User: The target is the phage ABA sandwich domain-containing protein from Siphonobacter.

Target sequence: MNTVPTMQEVAEHVHADHYKGTINGIILAGVIPEYGGQPSIWMNTKADTEWLKWVGVLANAAREVNGEWEPNWEDTTQTKYYFHYSQNNIRWCWTHHSTAGAIVFKSLEHANAAREMLNEWSKQQGLEEDGILLRALGVVKGGRK

Starting minibinder: QIVFELTEEDKREARRLAAEVFKEPVEVQDAIQEKLLKIAKKAGVVLGDEGSDPDSNLIYLLANIIKLAEQ

Here is the predicted structure of the unmutated complex.
Amino acid sequence: MNTVPTMQEVAEHVHADHYKGTINGIILAGVIPEYGGQPSIWMNTKADTEWLKWVGVLANAAREVNGEWEPNWEDTTQTKYYFHYSQNNIRWCWTHHSTAGAIVFKSLEHANAAREMLNEWSKQQGLEEDGILLRALGVVKGGRK
Amino acid sequence: QIVFELTEEDKREARRLAAEVFKEPVEVQDAIQEKLLKIAKKAGVVLGDEGSDPDSNLIYLLANIIKLAEQ
């Protein structure tokens, strides 16, 4: 019945070619170094570490639905879509210009597919609806407490 | 393929029209934006300046849609 892969399956898929088969290959540029390094000074709190974990899960979902598509930030005619929080709702935005730190999608359809996958994962993690997105966007602090 | 040059007056008119849309629940606002975005893309309108939030996105999109309708 379910076509929704697990968080681990998606991580293994999206990182397979990039990291040549790395099994737990979510690597946030030196922020979560458990996969081969020592913690650094920029990993100051448990809450920040949890936030970056959920950002990584969002990034994996984006890579999964985007496939080989990548944003071309030099192409200001290419529309990139991303999630936004306002008016007590998770909403979507589009942009053609570089936006610091945004995890982007090639279409609204792809963003919606990722949101559905993230919601199934939120349920599996015992979180509220949109729980992973809310934490990745910094709206809600902390993990599964 | 169509690039409209939007004047400040165009943006002002778009903000006036957007004010009516903003009276609706956000799910309706986002549905309207989705429909308008599809219309613009199907017509070949290249969307440039957009802002950094859904409200600015809608205003800019409306400005382009108004220009398109004037064709």

Reply: The structures and binding changes described here are computed predictions, not observations.

User: What do the binder changes S52Q, N57R and L61I do together?

Reply: S52 has a backbone hydrogen bond to target Y82, N57 lies against target C93 and W94, bonding to the latter's backbone, and L61 grazes W94. The mutant is predicted to be deleterious. R57 keeps its predecessor's contacts and I61 rests on W94, but Q52 loses the Y82 bond, which may contribute.

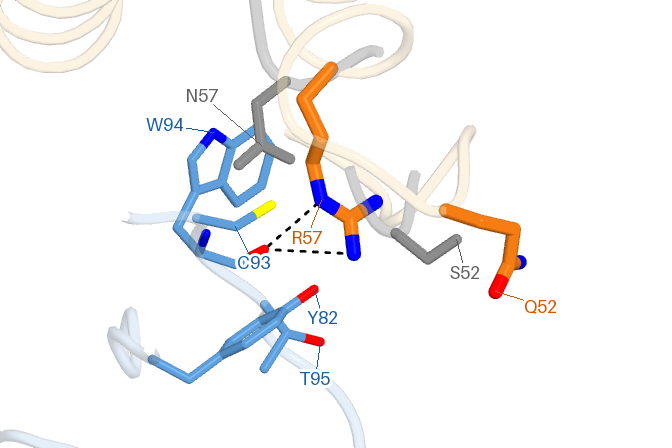
N57R and S52Q near target Y82, C93 and W94, with old side chains gray, new ones orange and target residues blue. The close-ups each come from a single predicted structure, whose polar contacts are dashed; the description keeps to bonds found in a majority of the models.

User: What about V26Y?

Reply: V26, in binder helix 2, sits against target Q87, N89 and R91. Tyrosine is predicted to be deleterious. It keeps those neighbors and adds a hydrogen bond to Q87, so the local contacts do not explain the result.

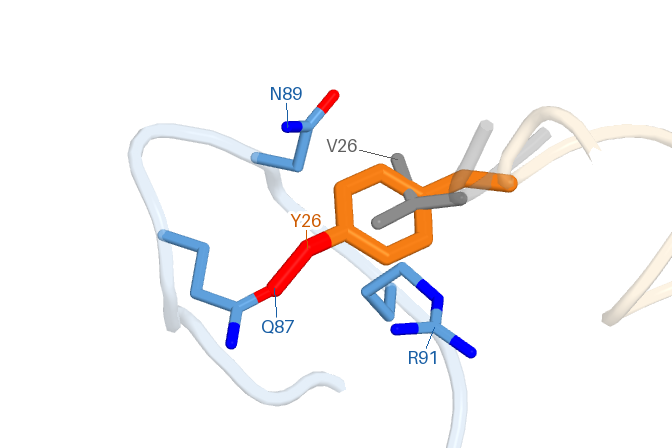
V26Y beside target Q87, N89 and R91.

User: And Q33R?

Reply: Q33, also in helix 2, touches target W92 and hydrogen-bonds to W94. The change is predicted to be beneficial, giving the best design so far. R33 lies against W92 and bonds to its backbone, which may outweigh the nearby positive charge of target R91.

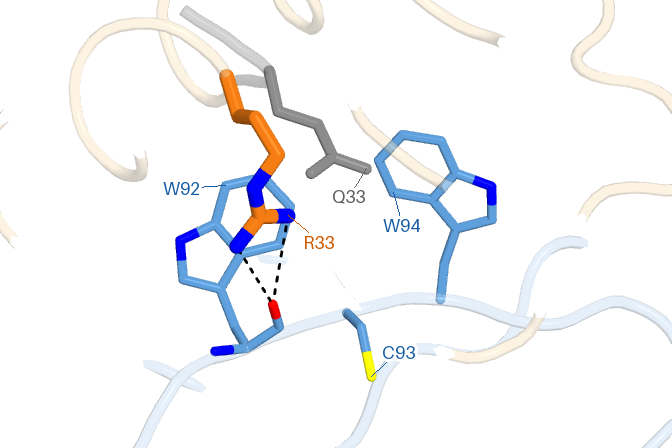
Q33R beside target W92, C93 and W94.

User: On that design, how do D53E, D55H and L61K fare?

Reply: D53 touches target H84, D55 forms a salt bridge with target R91, and L61 rests on target W94. This combination is predicted to be strongly deleterious. The binder cannot be placed reliably, so loss of the salt bridge is only a possible cause.

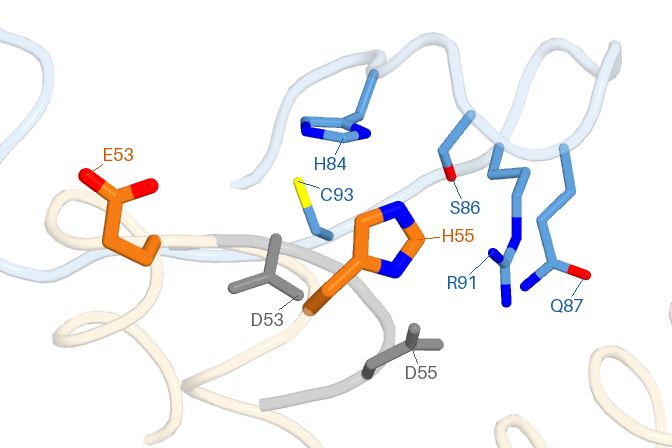
D53E and D55H overlaid on the earlier pose, near target H84, Q87 and R91.

User: What does S52N do?

Reply: Loop residue S52 hydrogen-bonds to target Y82, T95 and S98. Asparagine is predicted to be neutral and is not kept. The bonds to Y82 and T95 persist, suggesting that the one to S98 matters little.

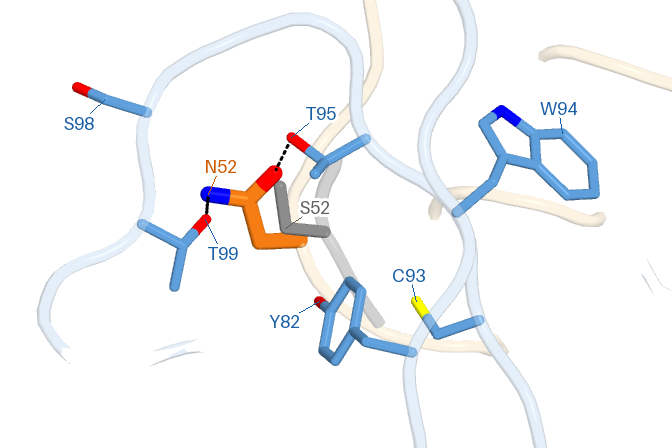
S52N near target Y82, T95 and S98.

User: How about L47H, E50D and D55I?

Reply: L47 touches target W94 and has a backbone hydrogen bond to H96, binder E50 has no stable partner, and D55 pairs with target R91. Together the changes are predicted to be strongly deleterious. No dependable binding mode emerges. Removing the D55 charge is again a suspect, though not isolated.

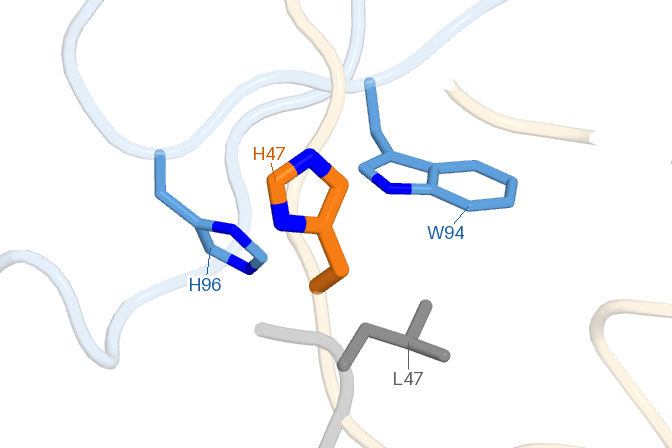
L47H overlaid on the earlier pose, near target W94 and H96.

User: And D55N, N57Q and L61K?

Reply: In binder helix 3, D55 pairs with target R91, N57 contacts target C93 and W94, and L61 also meets W94. The mutant is predicted to be strongly deleterious, and its position on the target is uncertain. Asparagine has roughly aspartate's shape without its charge, consistent with a need for the salt bridge, though the other changes could contribute.

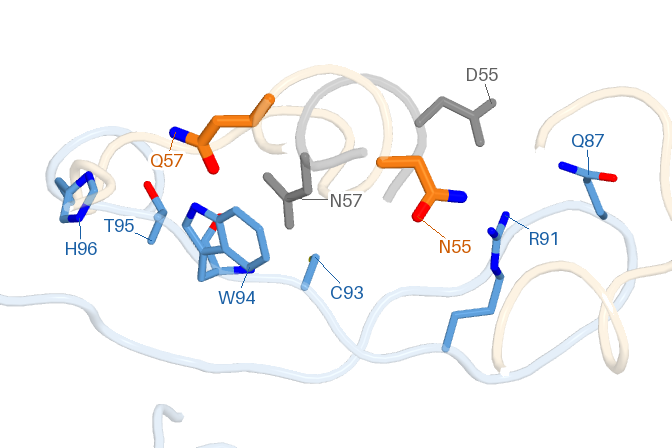
N57Q and D55N overlaid on the earlier pose, near target R91, C93 and W94.

User: What about N57Q alone?

Reply: N57 lies against target C93 and W94 and bonds to the W94 backbone. This change is predicted to be beneficial and joins Q33R in the best design so far. Q57 keeps those contacts, while binder K41 and D55 gain hydrogen bonds to target Y81 and Q87, respectively, and some loop contacts vanish. The longer amide may let the helices settle better. The previous result therefore probably reflects D55N, L61K or both.

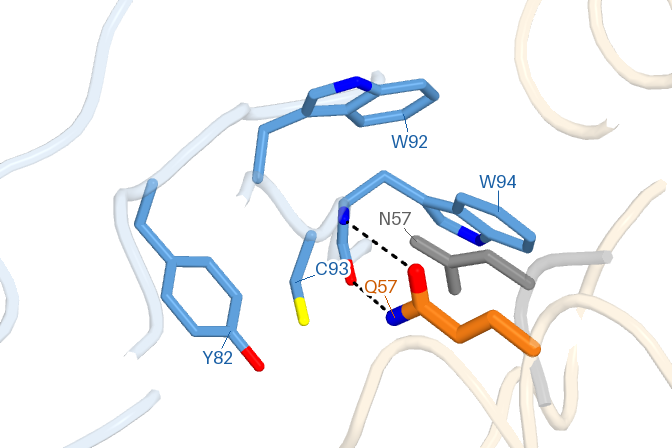
N57Q beside target W92, C93 and W94.

User: What happens with D55K?

Reply: D55 now engages both target Q87 and R91. Lysine is predicted to be strongly deleterious. No reliable complex is modelled, probably because a positive side chain facing R91 turns attraction into repulsion.

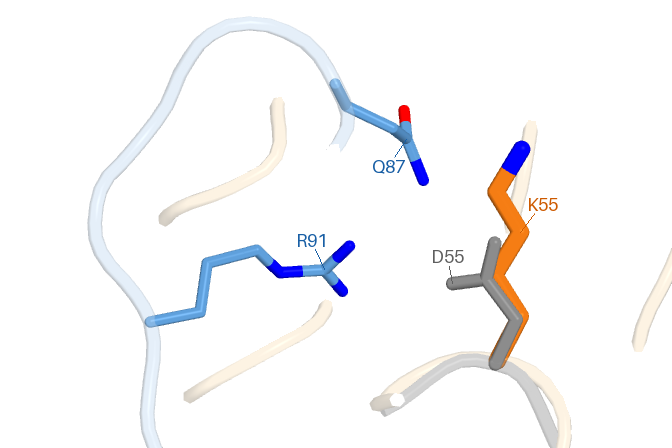
D55K overlaid on the earlier pose, near target Q87 and R91.

User: And S52D?

Reply: S52 now only brushes target Y82, H84 and C93. The change is predicted to be neutral and is set aside. D52 touches them just as lightly, which may explain the tolerance.

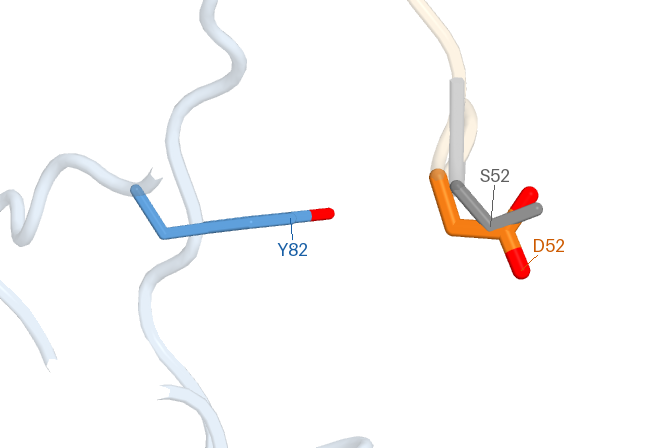
S52D near target Y82.

User: How does L47Y fare?

Reply: Loop residue L47 has a backbone hydrogen bond to target H96. Tyrosine is predicted to be neutral, so leucine stays. Y47 leans against H96 instead, perhaps trading one modest contact for another.

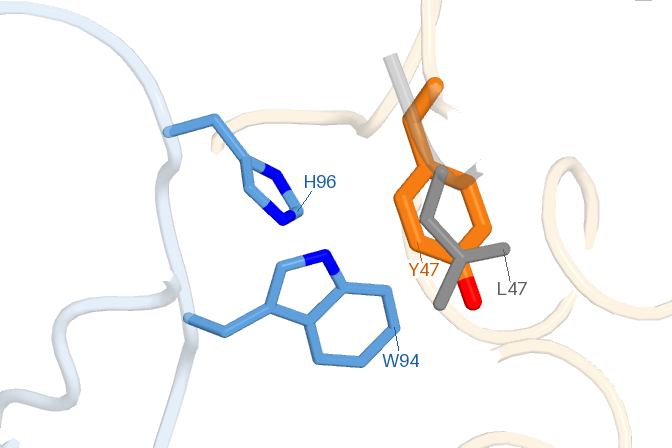
L47Y near target W94 and H96.

User: What about Q29E, R33F and E50I?

Reply: Q29 grazes target Q87 and R91. R33 contacts target W92 and W94, and E50 hydrogen-bonds to target T95 and H96. The set is predicted to be strongly deleterious, with no trustworthy placement. Neither phenylalanine nor isoleucine can form side-chain hydrogen bonds, a plausible cause.

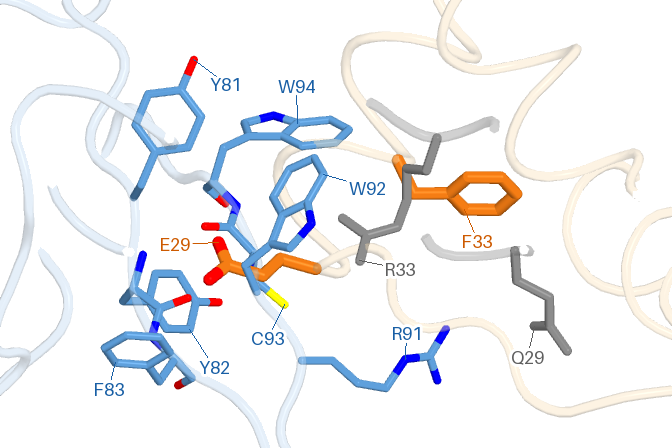
R33F and Q29E overlaid on the earlier pose, near target R91, W92 and W94.

User: And V26L, Y60R and L61Q?

Reply: V26 meets target Q87, N89 and R91, while binder Y60 skims target W94 and L61 rests against it. These changes are predicted to be strongly deleterious. L26 and Q61 keep the same partners, and R60 has no lasting one. More polar surroundings may suit W94 poorly, but the contacts hardly explain so large an effect.

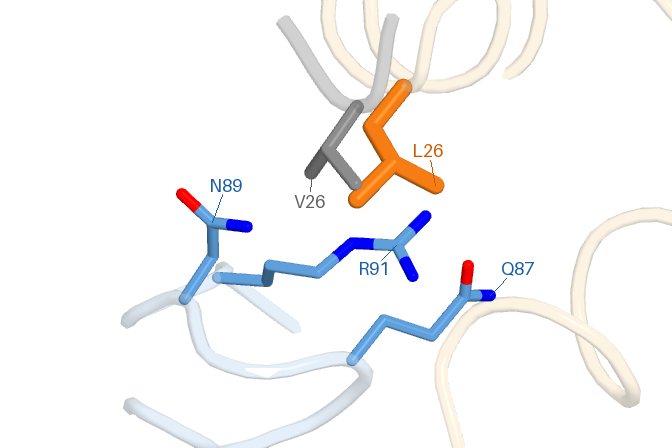
V26L beside target Q87, N89 and R91.

User: What does G48T do?

Reply: Loop residue G48 lightly touches target H96 and H97. Threonine is predicted to be neutral and is not retained. It only grazes H97, so it probably adds little.

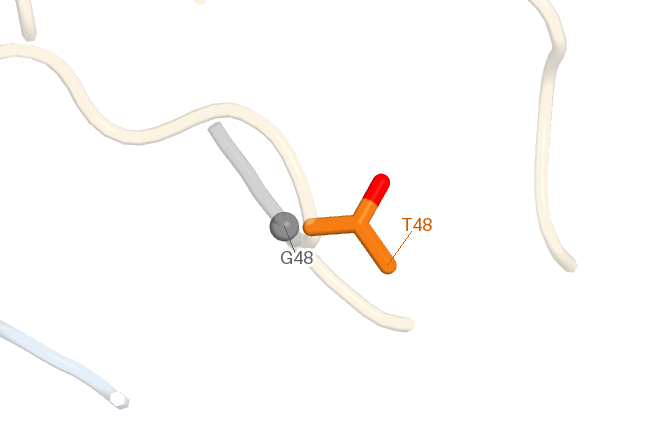
G48T, with no target residue close enough to be drawn.

User: How about R33M, L47P and E50A?

Reply: R33 bonds to the backbone of target W92, L47 to target H96, and E50 to target T95 and H96. This mutant is predicted to be strongly deleterious. M33 still touches W92 and P47 meets target W94, but all those hydrogen bonds disappear. Nonpolar contact seems a poor substitute, though no single change can be blamed.

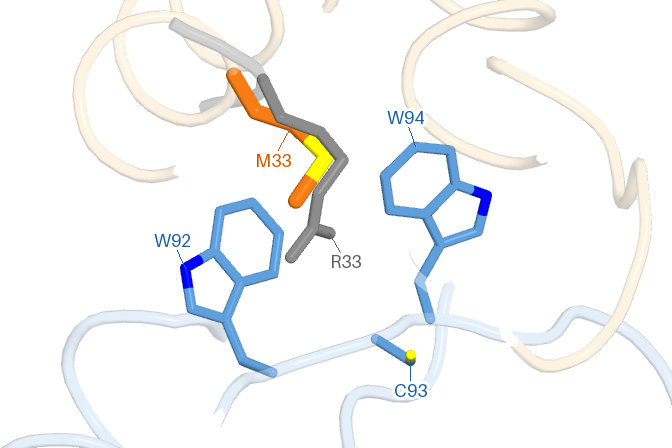
R33M beside target W92, C93 and W94.

User: And V46I, L47P and S52D?

Reply: In the binder loop, V46 has no stable partner, L47 bonds to target H96, and S52 brushes target Y82, H84 and C93. The combination is predicted to be beneficial and becomes the best design so far. I46 now lies against H96, P47 and D52 make only light contact, and binder E50 reaches target H97. Proline may stiffen the loop while isoleucine adds packing, but their shares are unresolved.

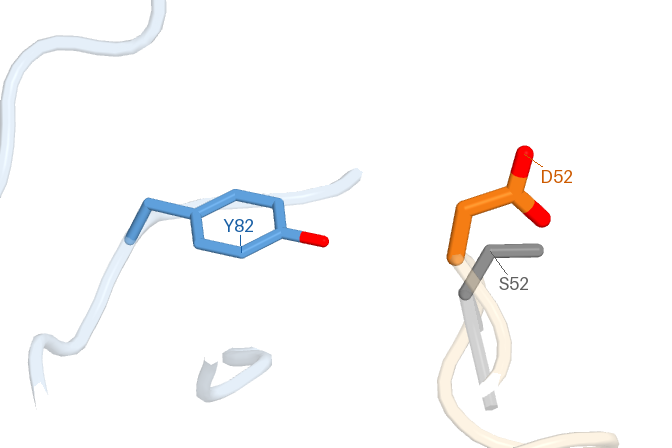
S52D near target Y82.

User: What about R33F alone?

Reply: R33 rests on target W92 and bonds to its backbone. Phenylalanine is predicted to be strongly deleterious. The model finds no convincing arrangement, possibly because the rigid ring fits poorly and cannot donate that hydrogen bond.

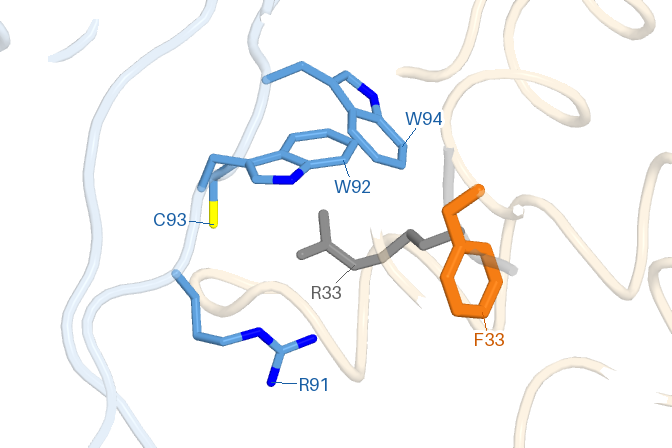
R33F near target R91, W92 and W94.

User: How do Q29Y, D30E and D55K fare?

Reply: Q29 skims target Q87 and R91, and binder D30 and D55 both form salt bridges with R91. The changes are predicted to be strongly deleterious, leaving the binding mode unresolved. D55K had a similar effect alone and could account for this.

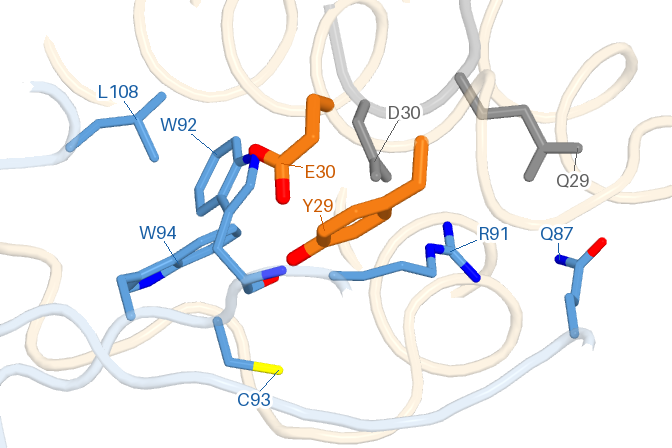
D30E and Q29Y overlaid on the earlier pose, near target Q87, R91 and W92.

User: And V26I, D30E and R33K?

Reply: V26 touches target Q87, N89 and R91, D30 pairs with that arginine, and R33 bonds to the backbone of target W92. Though conservative, the changes are predicted to be strongly deleterious. I26 and K33 keep those contacts, but E30 touches R91 without a salt bridge, and binder E34 and L37 lose contact with target W92 and W94, respectively. Side-chain geometry may matter as well as charge.

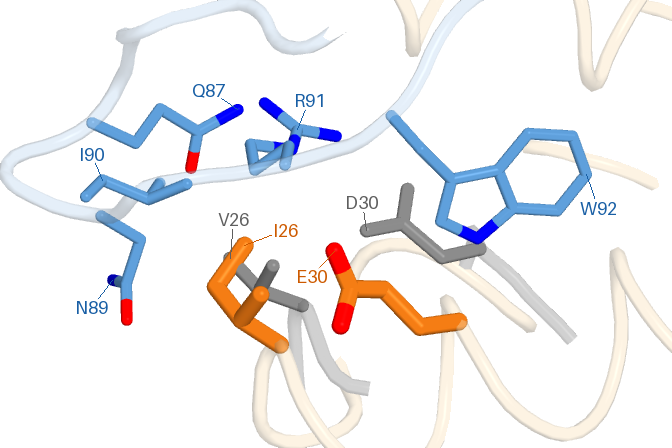
V26I and D30E near target Q87, N89 and R91.

User: Which design is best overall, and what does this target want?

Reply: The best carries Q33R, V46I, L47P, S52D and N57Q, which together are predicted to be strongly beneficial relative to the start.

Final sequence: QIVFELTEEDKREARRLAAEVFKEPVEVQDAIREKLLKIAKKAGVIPGDEGDDPDSQLIYLLANIIKLAEQ

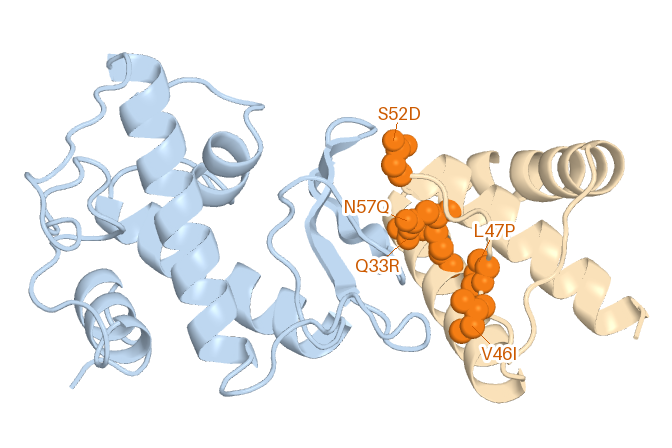
The final complex, with the target pale blue, the binder pale orange and side chains that differ from the start as orange spheres.

The predictions favor a binder that covers the target strand from R91 to T95. Aspartates at binder positions 30 and 55 pair with R91, while arginine at 33 and glutamine at 57 reach the backbone of target W92 and W94. Nonpolar side chains surround these bonds: binder V26 against target Q87, N89 and R91, binder L37 against target Y81 and both tryptophans, and binder P54 against target H84 and C93.

In the binder loop, the favored design has E50 hydrogen-bonding to target T95 and H96, with I46 alongside, while positions 47, 48 and 52 tolerate some variation. The predictions disfavor lysine at 55, phenylalanine at 33 and tyrosine at 26. Replacing binder D30, E50 or L61 also looks risky, although that evidence comes only from combined changes.